Scientist: The target is the chaperone NapD from Enterobacterales: MPTNWQVCSLIVQAKGEDLQAIGTQLNAFPGCEVAVSDRESGQLIVVAEAEHSETLMQTIESVRNVAGVLAVSLVYHQQDEQGEETP

The starting minibinder is: SALERETRRTIRWVRAYAQLLKVRGLSKYVRRETRRLFNENMRLLRSLAREIRRQGFYKIARRAERALPEAA

Here is the predicted structure of the unmutated complex.
């Protein structure tokens, strides 16, 4: 059973007026968390993780498809090599 | 163990924030908050590295310690 966690960080761009609603939707995705939200610039910093690469890619696509998201930039992607005692 | 899981998670977050701070297009507010989160996780990781080494988990302790000297 693979236990190599995938992690990435994203910059999400949207209109400032939409950021609260978008952030709420992003936080609801499994393994996805909005770390920073800036209404003035329209930037959200999102960290996402998943047990499998395919799952992480599905999360990124889900983020891209949220209504009001103008752009998604992948900043960092790393596979974690320890794979023990992960639920 | 919970300590091992928390240490591995904190390493991931430190690395993720370090890469974000290299991005040139962040707003001033976003950069400041990202730096704050990075520093908080660094402080936590420093504490976790000491405890996990004290418990004898040297391999993961070394991984944590390698993630700490990013300030250079």
């Amino acid at each position: 059973m693979p236990t190599n966690w995938q992690v990435c960080s994203l910059i999400v761009q949207a209109k400032g007026e939409d950021l609260q609603a978008i952030g709420t939707q992003l936080n609801a995705f499994p393994g996805c968390e909005v770390a920073v939200s800036d209404r003035e610039s329209g930037q959200l910093i999102v960290v996402a993780e998943a047990e499998h690469s395919e799952t992480l890619m599905q999360t990124i696509e889900s983020v891209r498809n949220v209504a009001g998201v103008l752009a998604v930039s992948l900043v960092y992607h790393q596979q974690d090599e320890q794979g023990e005692e992960t639920p | 163990s919970a300590l091992e899981r928390e240490t591995r998670r904190t390493i991931r977050w430190v690395r993720a924030y370090a890469q974000l701070l290299k991005v040139r297009g962040l707003s001033k507010y976003v950069r400041r908050e990202t730096r704050r989160l990075f520093n908080e996780n660094m402080r936590l990781l420093r504490s976790l590295a000491r405890e996990i080494r004290r418990q004898g988990f040297y391999k993961i302790a070394r991984r944590a310690e390698r993630a700490l000297p990013e300030a250079a």

Colleague: Every structure and binding outcome here comes from computation, and none from measurement.

Scientist: What does R63T do in the binder's third helix?

Colleague: Predicted binding is about the same. Arg63 forms a salt bridge with the target's Asp80, while threonine makes no lasting contact, so the bridge seems dispensable. The starting design stays as the template, the running best on which each candidate is built.

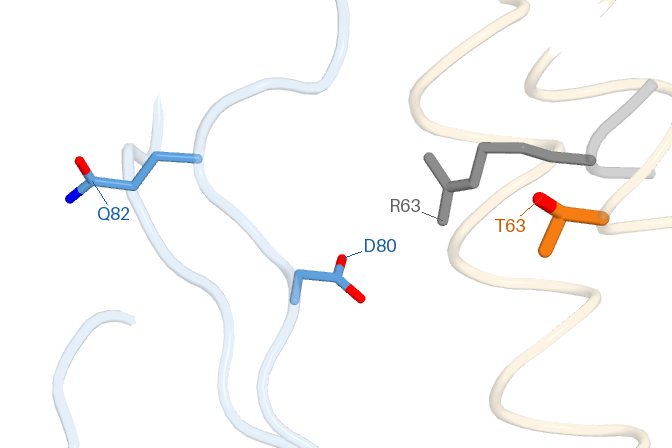
R63T near NapD's Asp80 and Gln82, with the old side chain gray, the new one orange and target residues blue. Here and below, any dashes link polar atoms that lie close in one sampled model; the discussion ignores those that don't recur across predictions.

Scientist: And Y58F, in the same helix?

Colleague: Predicted affinity holds level, so Tyr58 stays. Neither ring steadily touches NapD, which may be why removing the hydroxyl matters little. The binder's Arg12 gains a contact with the target's Trp5, without evident benefit.

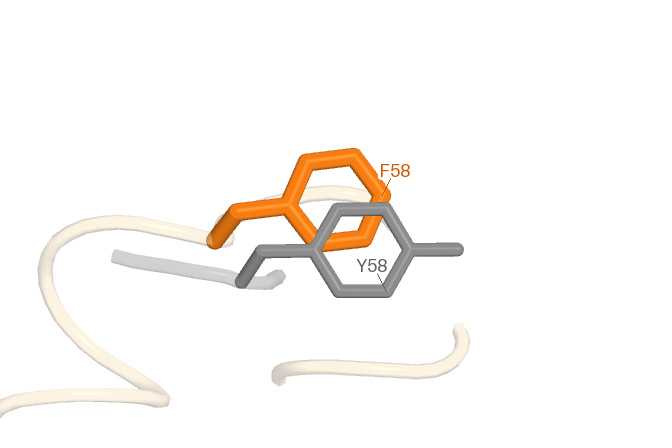
Y58F, with no target residue close enough to show.

Scientist: What about R8H, in the first helix?

Colleague: The calculation has no real preference, and the template stands. Arg8 only grazes the target's Asp80, Gln82 and Glu84, and histidine grazes Asp80, so there appears to be little to lose.

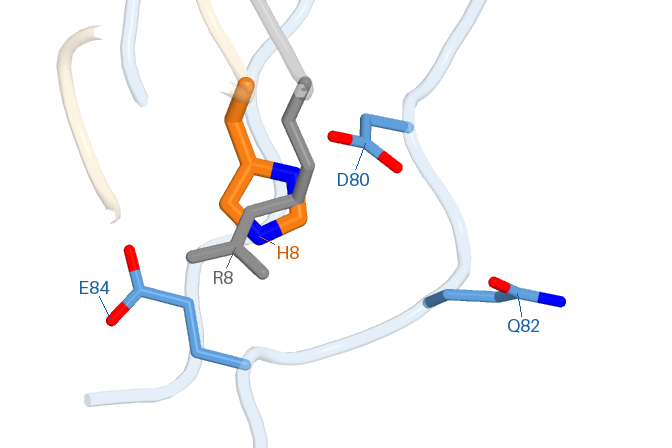
R8H beside NapD's Asp80, Gln82 and Glu84.

Scientist: How does R5L fare, a turn earlier?

Colleague: It is an equivalent predicted binder and is not kept. Neither residue holds on to NapD. The binder's Arg12 gives up its salt bridge to the target's Glu49 and its packing against Asp80 while meeting Trp5, with no apparent net cost.

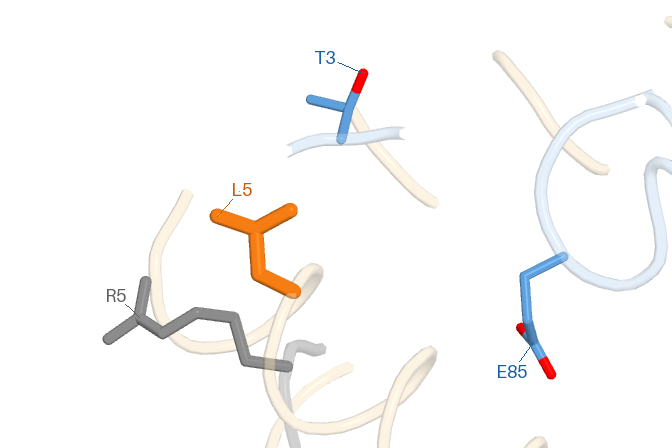
R5L with NapD's Thr3 and Glu85.

Scientist: What if R63E reverses the charge in the third helix?

Colleague: Predicted binding hardly moves, so Arg63 remains. The bridge to the target's Asp80 disappears again. That even a negative side chain is tolerated suggests this pairing contributes little.

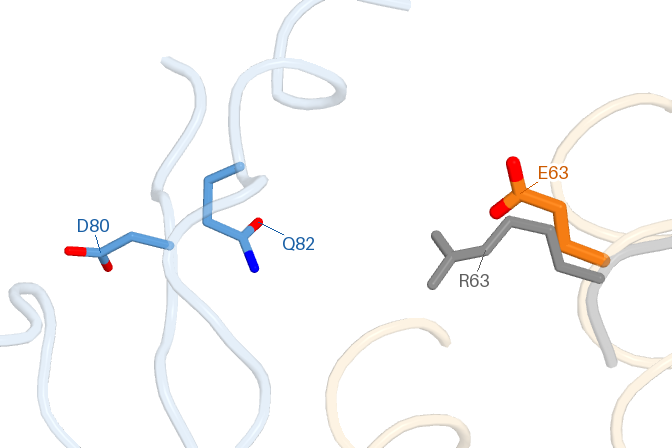
R63E near NapD's Asp80 and Gln82.

Scientist: What happens with S27T, in the loop after the first helix?

Colleague: Expected affinity is similar, and the template keeps serine. Threonine preserves the hydrogen bond to the target's Asp38, as its hydroxyl allows, but the backbone hydrogen bond to Gln43 goes. Elsewhere, the binder's Arg9 gains a salt bridge to NapD's Glu33, perhaps compensating.

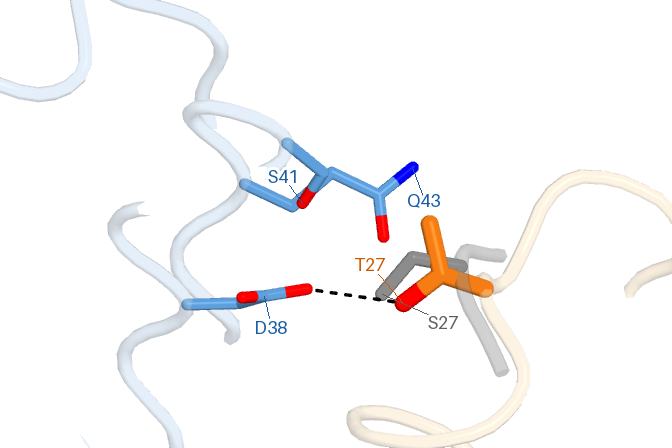
S27T among NapD's Asp38, Ser41 and Gln43.

Scientist: And R8Q+R63L, replacing arginines in the first and third helices together?

Colleague: The pair is neither favored nor disfavored by the calculation, and is left behind. Gln8 merely brushes the target's Gly83, and Leu63 cannot bridge to Asp80. This agrees with the earlier mutations at both positions.

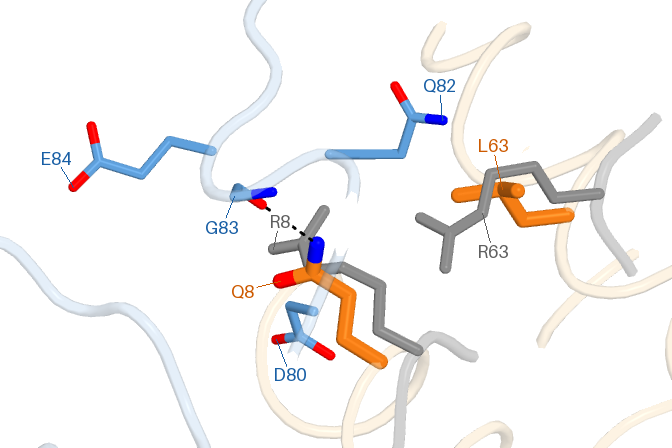
R8Q+R63L with NapD's Asp80, Gln82, Gly83 and Glu84.

Scientist: What does A16V do in the first helix?

Colleague: Predicted binding is stronger, and this candidate becomes the template. Like alanine, valine rests against the target's Tyr76, and its extra methyl groups plausibly fill the space beside the ring better. Contacts also appear at NapD's acidic tail, where the binder's Glu4 meets Glu85 and its Arg5 forms a salt bridge with Glu84.

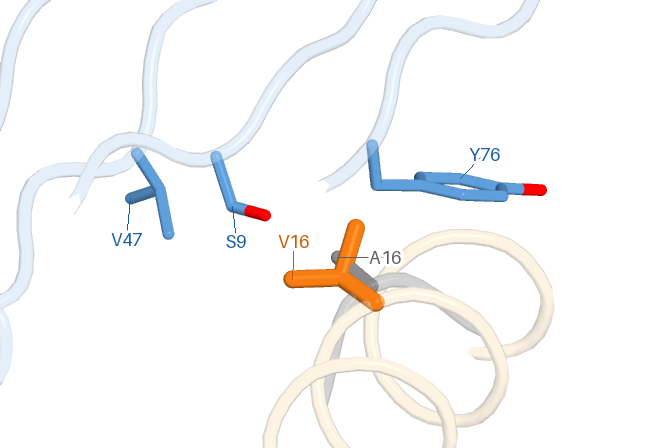
A16V beside NapD's Ser9, Val47 and Tyr76.

Scientist: How about V30F, in the second helix?

Colleague: It is expected to be a far weaker binder, so Val30 stays. Valine nestles against the target's Val36, Asp38 and Ile45. With phenylalanine, the binder cannot be placed reliably, leaving no new contacts to interpret. The ring may simply be too large for that spot.

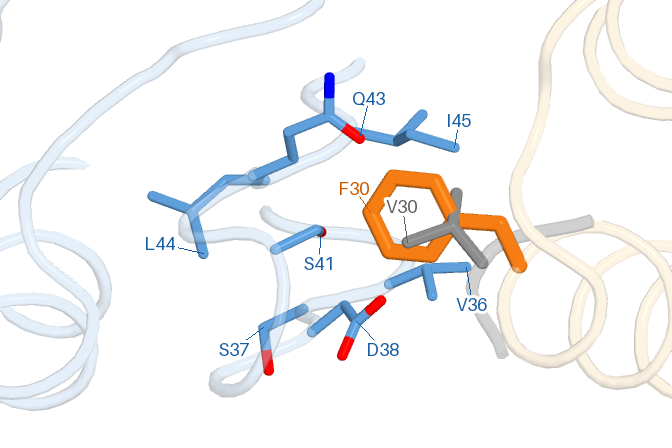
V30F with nearby NapD residues, including Val36, Asp38 and Ile45.

Scientist: What comes of L26Q+I60H, in the loop and the third helix?

Colleague: Predicted affinity falls, and both are dropped. Leu26 lies against the target's Ile11, whereas polar glutamine only skims Ile11, Gln43 and Ile45. His60 lacks the backbone hydrogen bond that Ile60 makes to NapD's Glu85 in this template, and the binder's Ser1 and Glu4 leave the target's Glu84. Lost hydrophobic packing is a plausible cause, but the mutations are not separated.

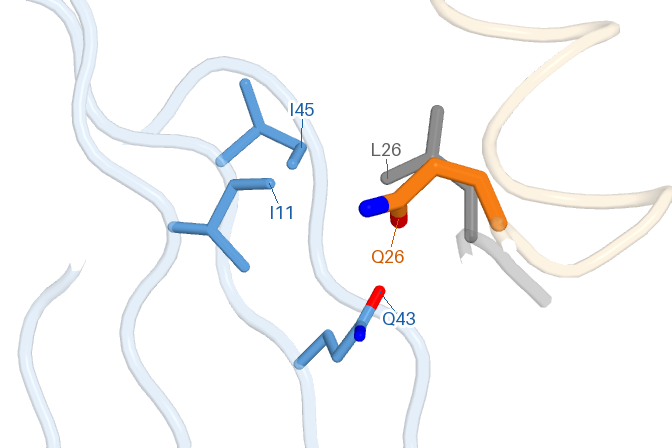
L26Q near NapD's Ile11, Gln43 and Ile45.

Scientist: And I60Y on its own?

Colleague: Modelled binding is essentially unchanged, so the template keeps Ile60. The same contacts with the target's Glu84 and Glu85 vanish, apparently harmlessly. That casts suspicion on L26Q in the previous candidate, although tyrosine is not histidine.

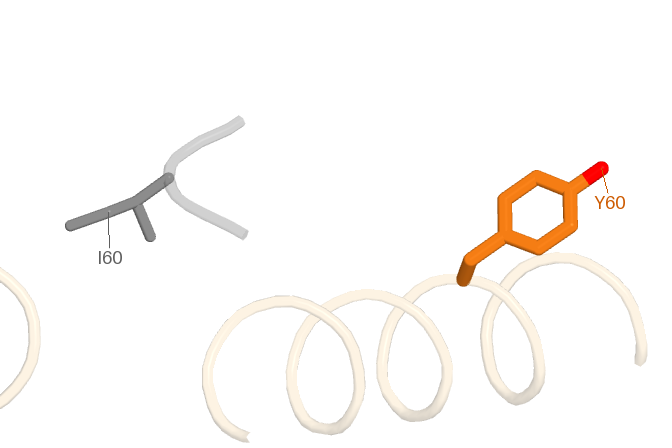
I60Y, with the old binder laid onto the new pose and no target residue close enough to show.

Scientist: Back in the first helix, what does V16F give?

Colleague: A much poorer predicted binder, so valine is retained. Phenylalanine still touches the target's Tyr76 and reaches Ser9, while the binder's Ser1 and Glu4 lose NapD's Glu84. Since that loss is tolerated with I60Y, crowding is the likelier explanation. Alanine, valine and phenylalanine together suggest a space that takes only modest bulk.

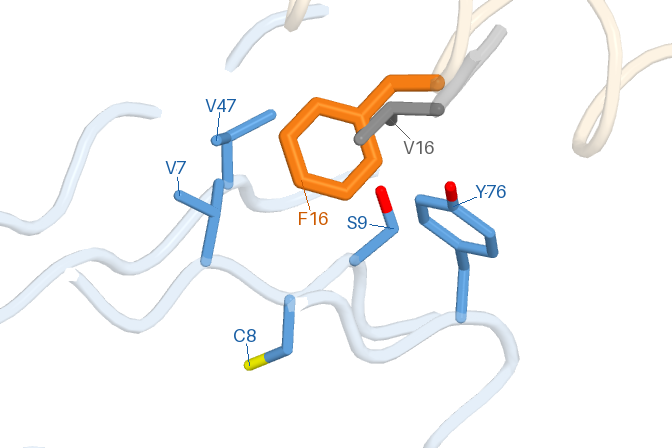
V16F among NapD's Val7, Ser9, Val47 and Tyr76.

Scientist: What about S1E+R15Q, at the amino terminus and in the first helix?

Colleague: The calculation disfavors the pair, and the template stands. Ser1's backbone hydrogen bond to the target's Glu84 and Arg15's packing against Tyr76 both go unreplaced, and the binder's Glu4 loses tail contacts too. Glutamate may be repelled by the acidic tail, or glutamine may be too short to cover the ring. Either could be responsible.

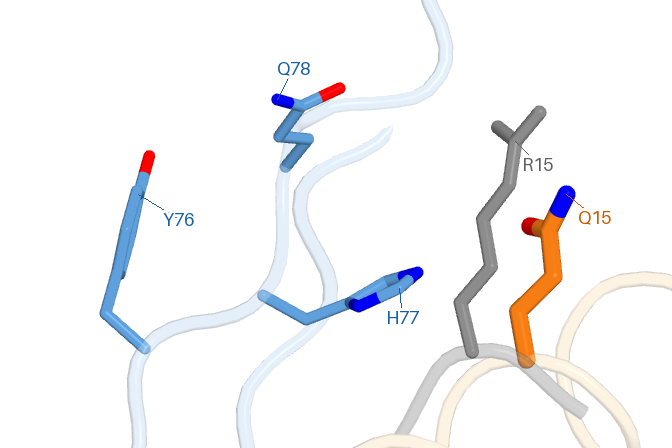
R15Q beside NapD's Tyr76, His77 and Gln78.

Scientist: How does L20M+K59Y do, in the first and third helices?

Colleague: Predicted binding is weaker, so neither is carried forward. Methionine keeps leucine's contacts with the target's Ser9, Ile45 and Val75 and adds Ile11. Tyr59 loses lysine's packing and backbone hydrogen bond with NapD's Glu85, and contacts with Glu84 go as well. The cost might lie in methionine's flexibility or in the loosened tail.

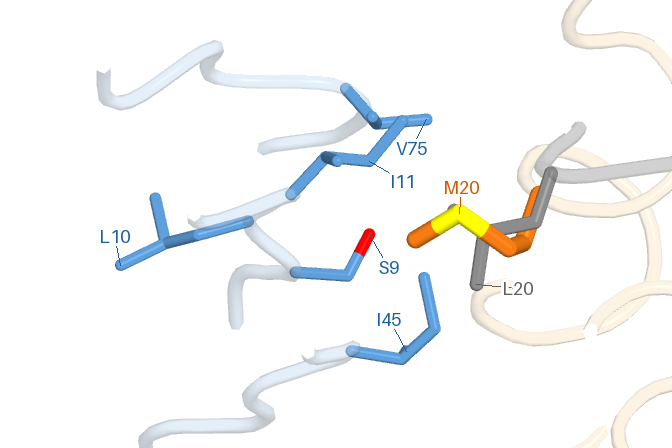
L20M among NapD's Ser9, Ile11, Ile45 and Val75.

Scientist: And L20I alone?

Colleague: Predicted affinity stays about where it is, and Leu20 remains. Isoleucine still meets the target's Ser9 and Ile45 but misses Val75, and the binder's Glu4 stops packing against Glu85 of the tail. A similarly sized hydrophobic residue seems adequate here.

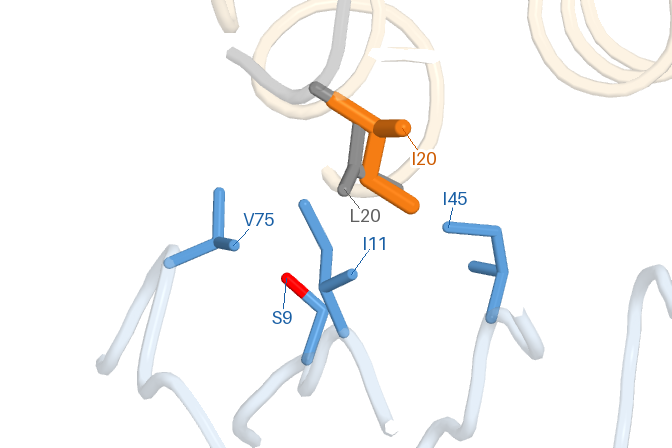
L20I with NapD's Ser9, Ile11, Ile45 and Val75.

Scientist: What does V23E do, just past the first helix?

Colleague: It is expected to bind about equally well and is not adopted. Valine touches the target's Ile11 and Val75, glutamate only Val75. This loop position may be exposed enough for the charge to remain in water.

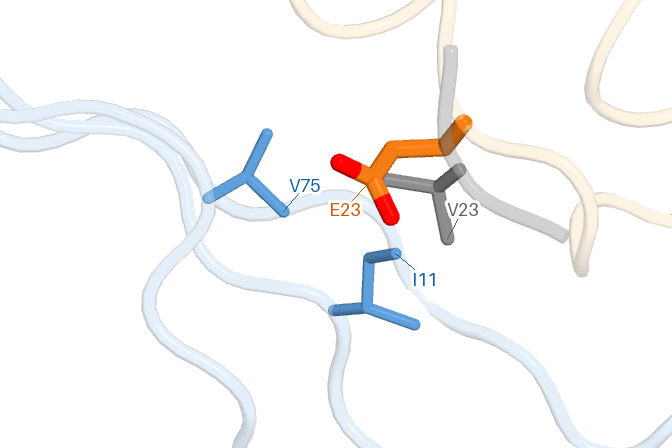
V23E near NapD's Ile11 and Val75.

Scientist: What of Q19E+Y58K, in the first and third helices?

Colleague: Computed binding is comparable, leaving the template as it is. Glu19 leans on the target's Tyr76 as the similarly shaped glutamine does. Lys58 retains the hydrogen bond to NapD's Glu85, a backbone interaction that need not depend on the side chain.

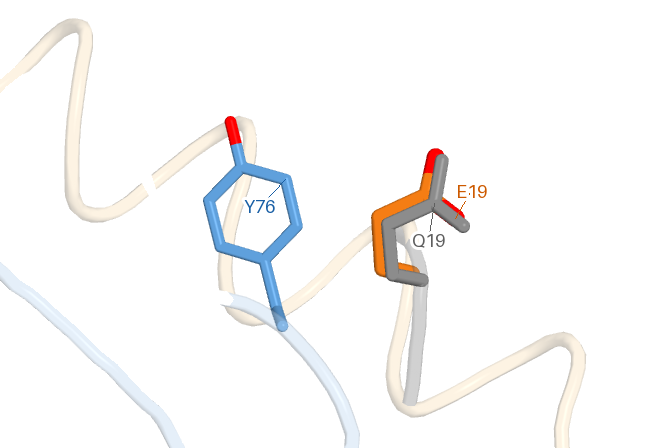
Q19E beside NapD's Tyr76.

Scientist: How about E4Q+E6R, early in the first helix?

Colleague: Predicted affinity rises, and both join A16V in the template. Glu4 sits close to the like charges of the target's Glu84 and Glu85. Neutral glutamine avoids that while still packing against Glu85 and hydrogen bonding to its backbone. Position 6 has no steady contact before or after, but arginine makes the binder more positive. Better charge matching is a reasonable inference, though neither mutation can be credited alone. Meanwhile, the binder's Trp13 gains contact with NapD's Glu33, and its Val23 loses Ile11.

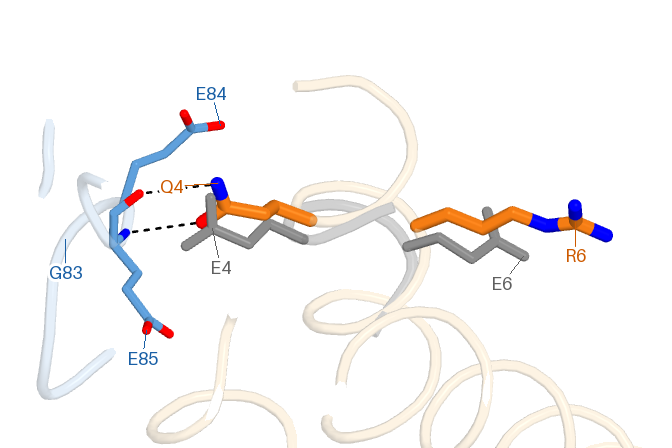
E4Q+E6R with NapD's Gly83, Glu84 and Glu85.

Scientist: And W13R, midway along that helix?

Colleague: This is a better predicted binder and becomes the template. Tryptophan only rests against the target's Glu33. Arginine forms salt bridges with Glu33 and Glu49 and lies against Val47. Its aliphatic stem and positive tip appear well suited to a hydrophobic spot flanked by acids.

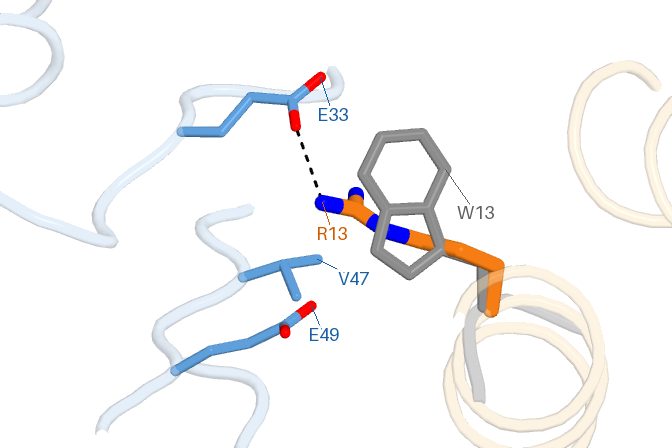
W13R among NapD's Glu33, Val47 and Glu49.

Scientist: Which design comes out best overall?

Colleague: The one carrying E4Q+E6R+W13R+A16V, which has a confidently modelled interface and far stronger predicted binding than the start: SALQRRTRRTIRRVRVYAQLLKVRGLSKYVRRETRRLFNENMRLLRSLAREIRRQGFYKIARRAERALPEAA

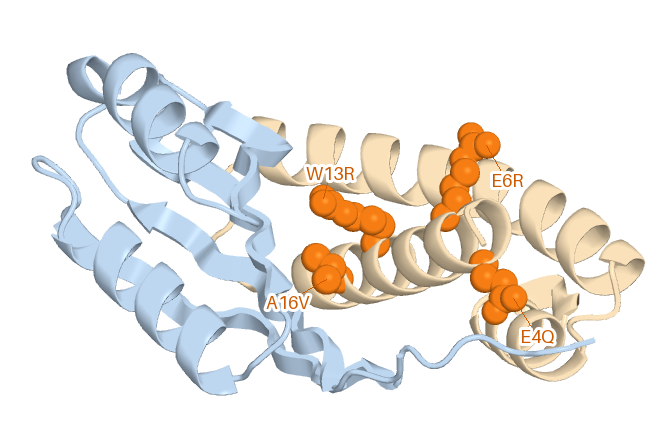
The final complex, with NapD pale blue, the binder pale orange and side chains that differ from the start as orange spheres.

Scientist: So what does NapD want from a binder?

Colleague: The predictions favor moderately sized hydrophobic side chains against its strands. On the binder, that means Val16 against the target's Tyr76, leucine or isoleucine at position 20 over Ser9 and Ile45, Val30 against Val36 and Ile45, and probably Leu26 against Ile11. The binder's Arg15 may help cover Tyr76, and either serine or threonine at position 27 supplies a hydrogen bond to NapD's Asp38.

They also favor positive or neutral residues facing NapD's acids. The clearest case is the binder's Arg13, paired with the target's Glu33 and Glu49. Its neighbors Arg9 and Arg12 form salt bridges too, though no mutation tests them, and Gln4 with Arg6 is preferred to glutamates at those positions. Not every salt bridge matters, since the binder's Arg63 is replaceable in the starting design.

Above all, the predictions argue against phenylalanine-sized bulk at binder positions 16 and 30. More tentatively, they discourage a polar residue at position 26 and negative charge near NapD's acidic tail.